The target was a ubiquinol-cytochrome c chaperone domain-containing protein from Haematococcus lacustris, possibly represented here by a single domain. Its binding site comprised a largely nonpolar helical surface, an adjoining loop and several flanking arginines.

Target sequence: MDAGVFYSTYTLLSVHVWLVINRMSHRTDKEAQFFRQRFYNHFNTDVEKRIYAAGVQVGVNKWARKLENIFYSSSLSFDQVLRREGTETMEGVVLREFFGNDTANIVQARLLAKYLTHELYCMQLTDESAVMQGRVQFSREPFAAIRALRSPP

Starting 90-residue minibinder: MSEEYYEKKRKEGRKRIEYLKSLSKEEKKKLVEEYRKDPFILLLLYLYFAAPPLDYLLFGEDEEMLEKLIEDDDEFNEVLENILDEVENE

Folding the sequences together gives this model.
Amino acid sequence: MDAGVFYSTYTLLSVHVWLVINRMSHRTDKEAQFFRQRFYNHFNTDVEKRIYAAGVQVGVNKWARKLENIFYSSSLSFDQVLRREGTETMEGVVLREFFGNDTANIVQARLLAKYLTHELYCMQLTDESAVMQGRVQFSREPFAAIRALRSPP
Amino acid sequence: MSEEYYEKKRKEGRKRIEYLKSLSKEEKKKLVEEYRKDPFILLLLYLYFAAPPLDYLLFGEDEEMLEKLIEDDDEFNEVLENILDEVENE
């Protein structure tokens, strides 16, 4: 298994996990806390299964810990952007956290940031009870507009 | 990532969609009850169908492949929502 392919796949799944967790972040009651923690735990368990299914037998715990650190670091950074704390943008967080500030990926970071911004709006329109029941659909409506941004400026 | 990788992902998704379409009324009820007890199974299914078209949007070049991936995700959402609605209304 190419580690780069696995890492890219994890990154794209993890941002969707964050979108769901963020949707419920306004609630501090135990039910919401359990939902967010249990969802992340289910995701993390599934990631471990995928690591083993990809044929990785050595260093699984090291990979899992690295991915978990990236998830928490990126989630904190996204939250700070939404609260307007500091000057970093969604694109900046994506480039730093997921692409290591490699400017070869600035187009991908821009596209992903645009996607996340759109999905954030869509999640706010999704009823809380639907989210808690797992009935969450992700939008494809902006793909044509996002695709137009694939060329470097 | 190669086009073969995306074709493999597409085949996996098609299998899931066809499985859902093949369910009897009793099998649908059992599946929905499973989702009610553990909504995270349902959440993860939606995530796993959303990721391939996004991945291809970021890194892919073939417009026809992107449209196929989007169509599969749209069909998955429709099939699953129809199952959920059918059971909830009865």
């Amino acid at each position: 298994m190419d580690a780069g392919v696995f890492y890219s796949t994890y990154t794209l799944l993890s941002v969707h996990v964050w979108l769901v967790i963020n949707r419920m972040s306004h609630r501090t009651d135990k039910e919401a806390q359990f939902f967010r923690q249990r969802f992340y735990n289910h995701f993390n368990t599934d990631v471990e299964k995928r690591i083993y299914a990809a044929g990785v037998q050595v260093g699984v715990n090291k990979w899992a810990r690295k991915l978990e650190n990236i998830f928490y670091s990126s989630s904190l950074s996204f939250d700070q952007v939404l609260r307007r704390e500091g000057t970093e943008t969604m694109e900046g967080v994506v480039l730093r956290e997921f692409f290591g500030n490699d400017t070869a990926n600035i187009v991908q970071a821009r596209l992903l940031a645009k996607y996340l911004t759109h999905e954030l709006y869509c999640m706010q329109l999704t009823d809380e009870s639907a989210v808690m029941q797992g009935r969450v659909q992700f939008s494809r409506e902006p793909f044509a507009a996002i695709r137009a941004l694939r060329s470097p400026p | 990532m190669s086009e073969e990788y995306y074709e493999k992902k597409r085949k996996e998704g098609r299998k899931r969609i066809e499985y859902l379409k093949s369910l009897s009324k009793e099998e649908k009820k059992k599946l929905v009850e499973e989702y009610r007890k553990d909504p995270f199974i349902l959440l993860l299914l939606y995530l796993y169908f959303a990721a391939p078209p996004l991945d291809y949007l970021l890194f892919g070049e073939d417009e026809e492949m992107l449209e196929k991936l989007i169509e599969d995700d749209d069909e998955f959402n429709e099939v699953l929502e129809n199952i959920l609605d059918e059971v909830e209304n009865e």

The binder laid its third helix across the nonpolar surface, with its acidic fourth helix alongside the arginines. All structures and binding outcomes were computed, with nothing measured experimentally. Each candidate carried binder mutations made in the reference, the best design up to that point, and was compared with it.

With L43V and L54D together, predicted binding went down sharply. In the third helix, L43 had packed against target V20, F35, F39, G134 and V136, and L54 against target L12 and Y115. The candidate had no reliable pose and was discarded. A shorter side chain at 43 and a charge in nonpolar surroundings at 54 could each have been responsible.

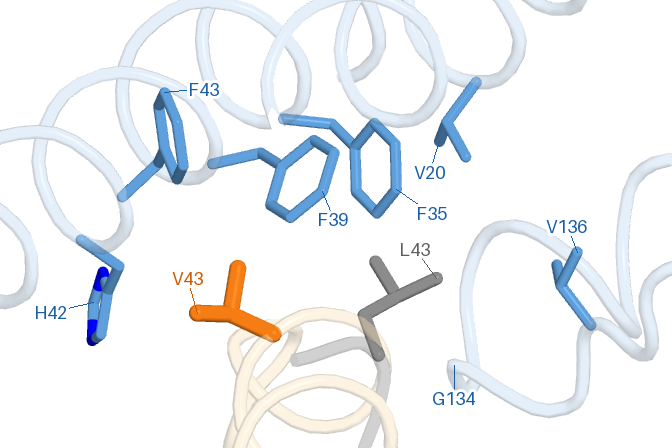
L43V overlaid on the earlier pose near target V20, F35 and F39, with the old side chain gray, the new one orange and target residues blue. Each close-up shows one of several predicted models, with close polar atoms joined by dashes; the text goes by what most predictions agree on, which may be fewer bonds.

The F40Y mutation increased the binder's predicted affinity. F40, early in the third helix, had rested on target F35, R38, F39 and H42. Tyrosine kept F39 and H42, exchanged the others for target F43 and D46, and hydrogen-bonded to D46. Its hydroxyl probably supplied a polar anchor while the ring preserved aromatic packing. This candidate became the reference.

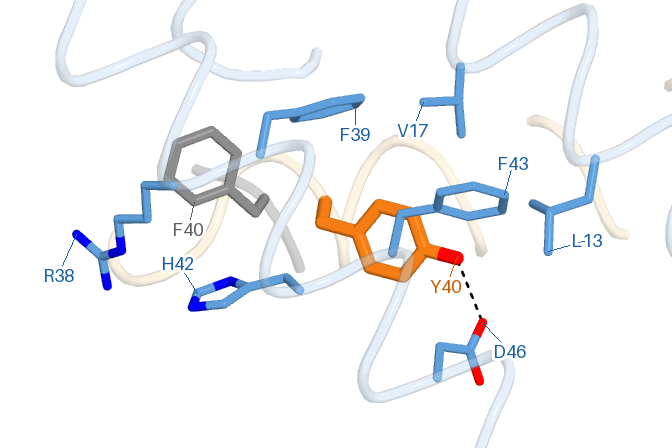
F40Y with target F39, H42, F43 and D46.

The E81Y candidate was predicted to lose much of its affinity. In the fourth helix, E81 had formed a salt bridge with target R135 and a hydrogen bond with target Q137. With tyrosine there, no dependable pose emerged, suggesting that a bulky neutral ring could not replace the carboxylate beside this loop. E81 was retained.

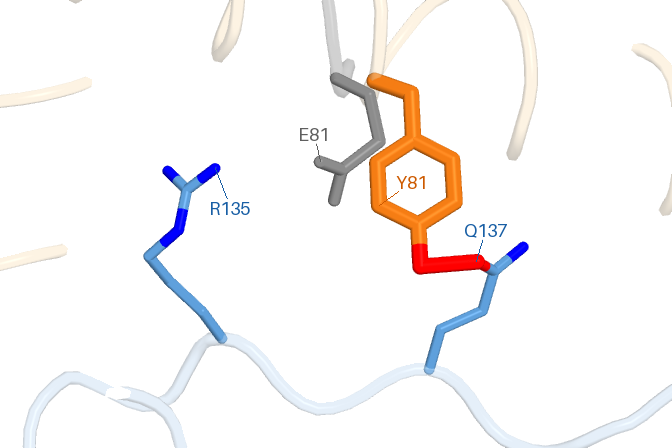
E81Y with target R135 and Q137.

With E61D introduced, computed affinity held steady. Both acids only grazed target R150 from the loop between the binder's third and fourth helices, so shortening the side chain apparently cost little. The reference was unchanged.

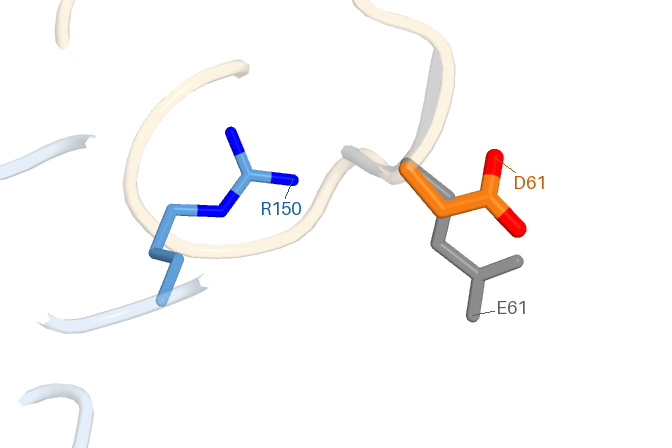
E61D with target R150.

As for Y35H, the binder ended up with far weaker predicted binding. Y35, in the second helix, had made only marginal contact with target Q133, yet the histidine candidate could not be placed with confidence and was dropped. Target contacts did not explain this result; the tyrosine may have supported the binder's own fold.

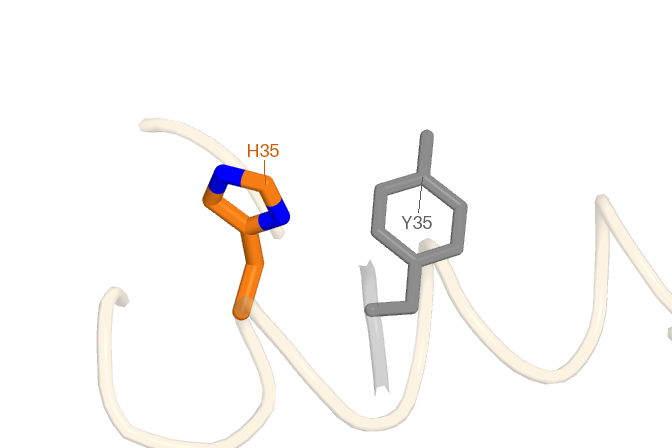
Y35H overlaid on the earlier pose, with no target residue close enough to be drawn.

The candidate combining L44M and F59Y was expected to bind about as strongly as the reference. In the third helix, methionine packed on target L13, which L44 had only brushed, while Y59 kept the contact of F59 with target Q108 but lost target F99. These changes may have offset each other or simply mattered little. Neither was carried forward.

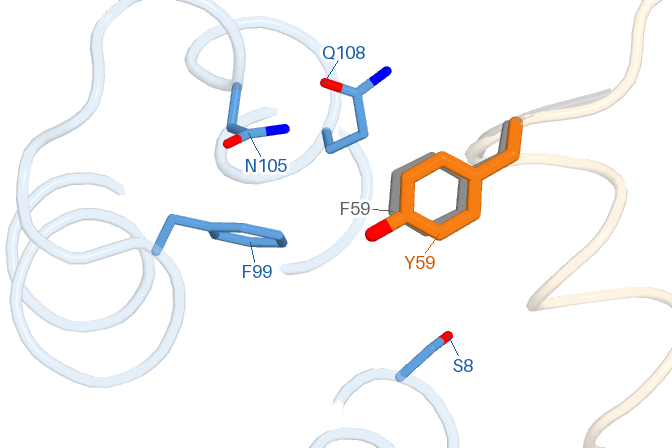
F59Y with target S8, F99, N105 and Q108.

Under Y35Q and E67Y, modelled binding went down steeply. Q35 gained a hydrogen bond to the backbone of target Q133, whereas Y67, in the fourth helix, replaced a salt bridge to target R147 with packing alone. Binder L66 also lost contact with that arginine. The missing charge pair was a plausible cause, but Y35H suggested that removing Y35 could have sufficed. Both mutations were rejected.

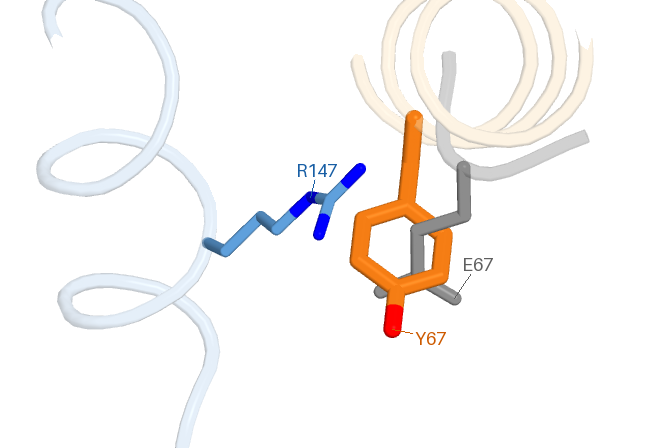
E67Y with target R147.

The E61K mutation did not appreciably alter predicted affinity. Lysine, like glutamate, scarcely reached target R150. Tolerance of both a shorter acid and a reversed charge implied that this loop position contributed little to recognition. The reference kept E61.

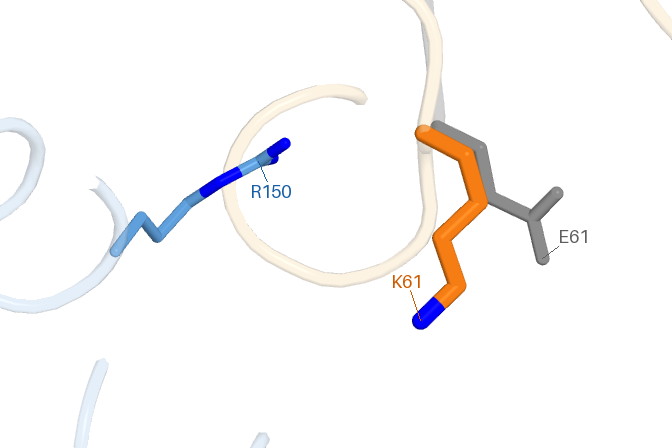
E61K with target R150.

The Y40M candidate was predicted to lose affinity. Methionine gave up target F43 and the hydrogen bond to target D46, returning to the neighbors of the original phenylalanine, while binder P39 lost its packing on target F35 and F39. Comparison of the three side chains suggested that nonpolar bulk alone was less effective than a ring presenting a hydroxyl to D46. Y40 stayed.

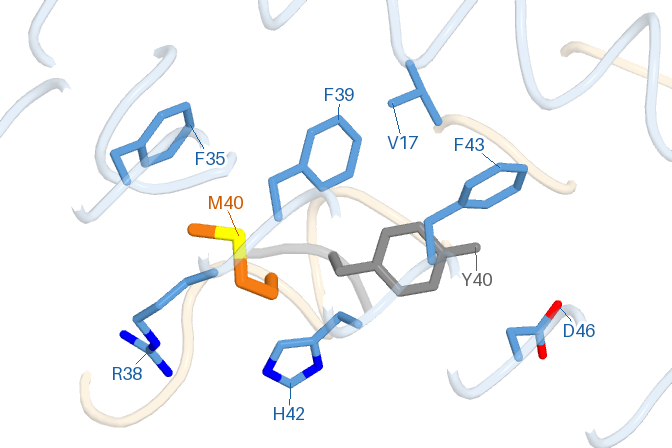
Y40M with target F35, R38, F39, H42, F43 and D46.

With L47Y and D73N introduced, computed affinity rose. In the middle of the third helix, Y47 retained the leucine's packing on target L13 and H16, added target L12 and hydrogen-bonded to the L13 backbone. In the fourth helix, N73 traded the aspartate's salt bridge with target R140 for a hydrogen bond to the target F138 backbone. Binder L43 also gained a backbone-to-backbone hydrogen bond with target G134. Broader packing and a better-engaged target loop may both have helped, so neither mutation could be credited alone. Both entered the new reference.

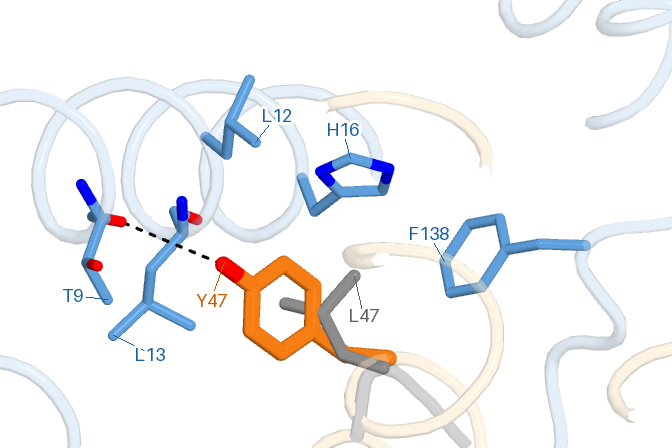
L47Y with target L12, L13 and H16.

As for L66M, the binder was predicted to end up binding about as well as before. Methionine preserved this fourth-helix position's packing on target R147 and extended it to R150. The extra contact with a flexible arginine apparently added little, and the mutation was not kept.

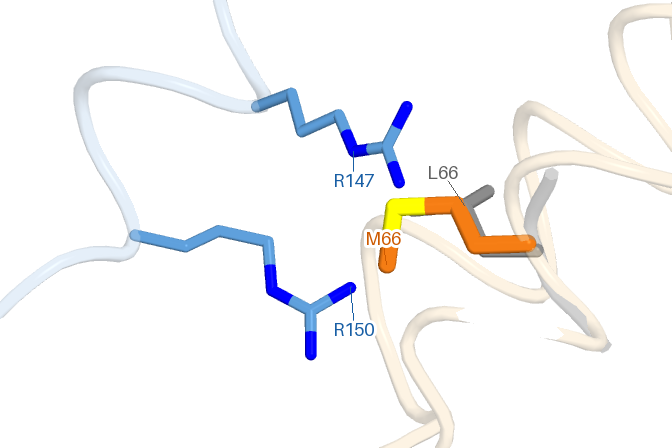
L66M with target R147 and R150.

The Y47F candidate was expected to match the reference in binding strength. Phenylalanine still packed on target L12, L13 and H16, although the hydrogen bond to L13 disappeared, as did that between binder L43 and target G134. Both bonds therefore seemed dispensable, and any benefit at 47 more likely came from the ring. The reference retained tyrosine.

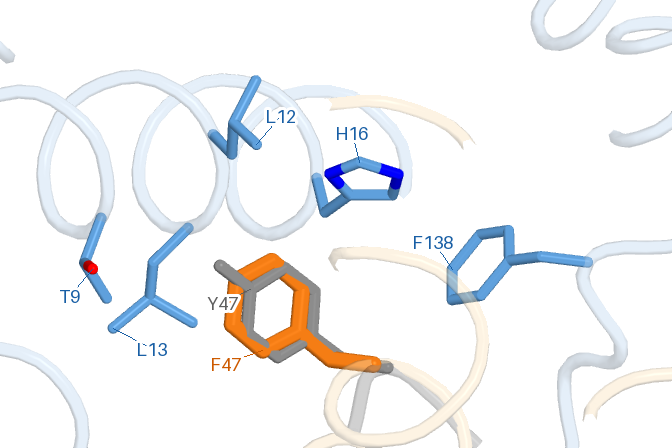
Y47F with target L12, L13 and H16.

With Y46E and L66E together, predicted binding dropped markedly. Y46, in the third helix, had lain along target loop residues R135, V136, Q137 and F138, and L66 against target R147. No credible pose remained, and the candidate was discarded. Nearby arginines evidently did not guarantee that acids could replace packing side chains, although the two effects were not separated.

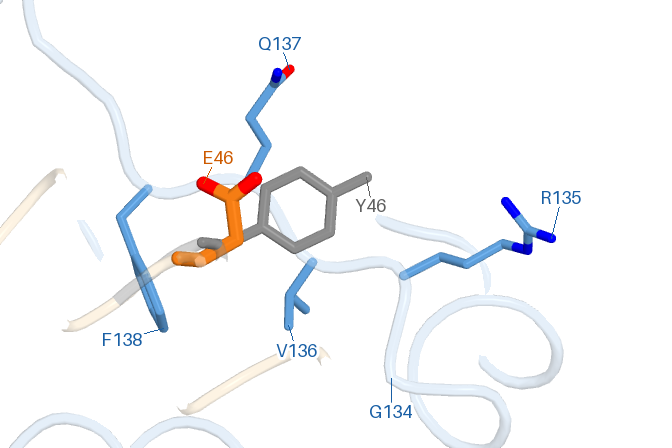
Y46E with target R135, V136, Q137 and F138.

The M1N and L42N mutations jointly decreased predicted affinity. At the binder's N terminus, asparagine lost the methionine's contact with target V5. In the third helix, N42 kept target G134 and hydrogen-bonded to the target Q133 backbone, but lost the leucine's packing on target R135. The new polar contact presumably failed to offset the lost packing at one or both positions. Neither mutation was adopted.

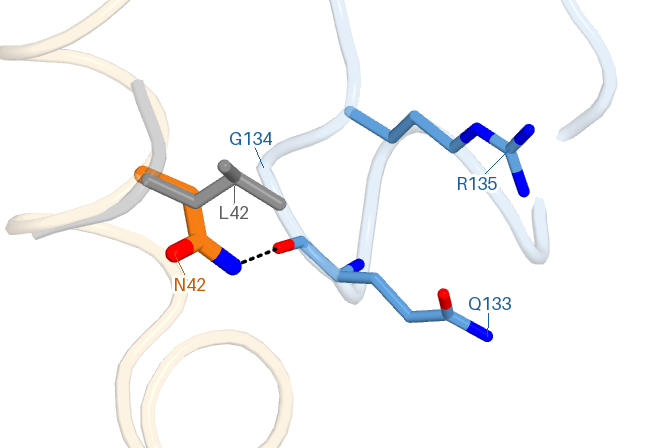
L42N with target Q133, G134 and R135.

The candidate carrying Y47K and E67D was predicted to lose substantial affinity. K47 abandoned target L12, L13 and H16 and sat near the like-charged target R50, while binder L43 lost target V20. The shorter D67 kept a salt bridge to target R147 but not to R140. Lost packing and repulsion at 47 offered the likelier explanation, though D67 may have contributed. The pair was rejected.

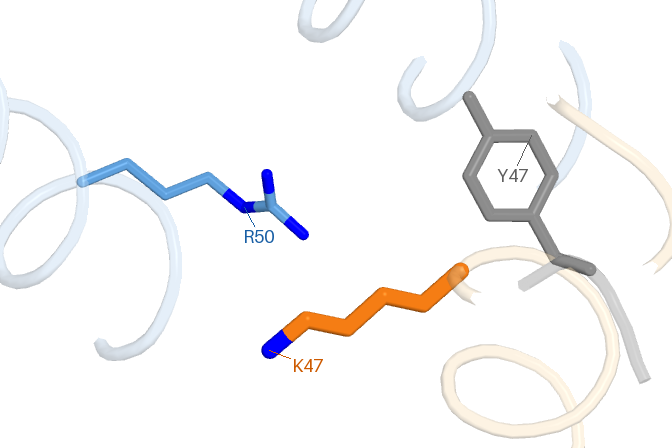
Y47K near target R50, with the old binder overlaid on the new pose.

With L57A introduced, modelled affinity held level. L57, late in the third helix, had packed on target F143, I146, R147 and R150. Alanine retained only I146 as a packing partner and formed a backbone hydrogen bond to R150. The contacts did not readily explain why such a truncation was tolerated. The reference was unchanged.

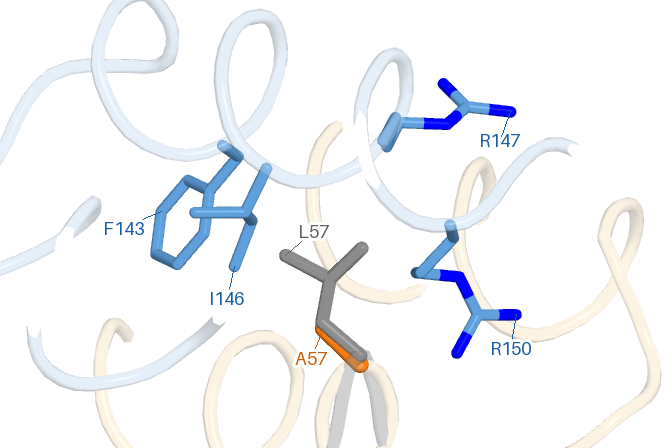
L57A with target F143, I146, R147 and R150.

The best design overall carried F40Y, L47Y and D73N. It had a confidently modelled interface and far stronger predicted binding than the starting design.

Final sequence: MSEEYYEKKRKEGRKRIEYLKSLSKEEKKKLVEEYRKDPYILLLLYYYFAAPPLDYLLFGEDEEMLEKLIEDNDEFNEVLENILDEVENE

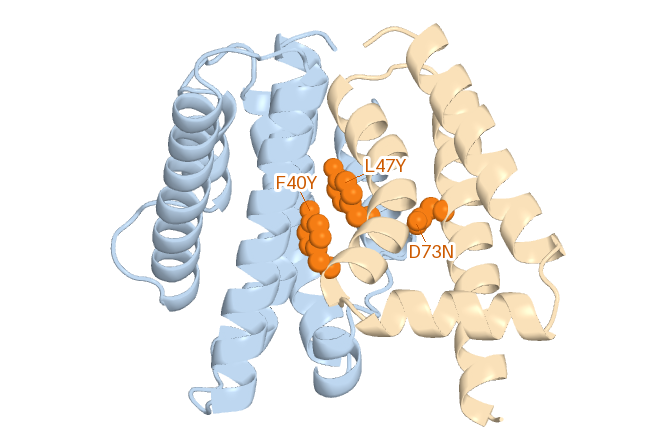
The final complex, with the target pale blue, the binder pale orange and side chains differing from the start as orange spheres.

Overall, the predictions favored a nonpolar third-helix face supported by acidic residues on the fourth helix. The clearest preference was for tyrosine at binder position 40, packed against target F39, H42 and F43 and hydrogen-bonded to target D46. Either aromatic ring tested suited position 47, against target L12, L13 and H16, in designs that also had N73 facing the target loop backbone. Results from paired mutations supported, less directly, keeping leucines at 42, 43 and 54, tyrosine at 46, and leucine or methionine at 66. Glutamate was favored at 81 beside target R135 and, less certainly, at 67 beside target R140 and R147. Y35 appeared worth preserving despite its marginal contact, whereas positions 57 and 61 tolerated the changes tried. The predictions argued against placing charges at the packing positions or exchanging the arginine-paired glutamates for aromatic rings.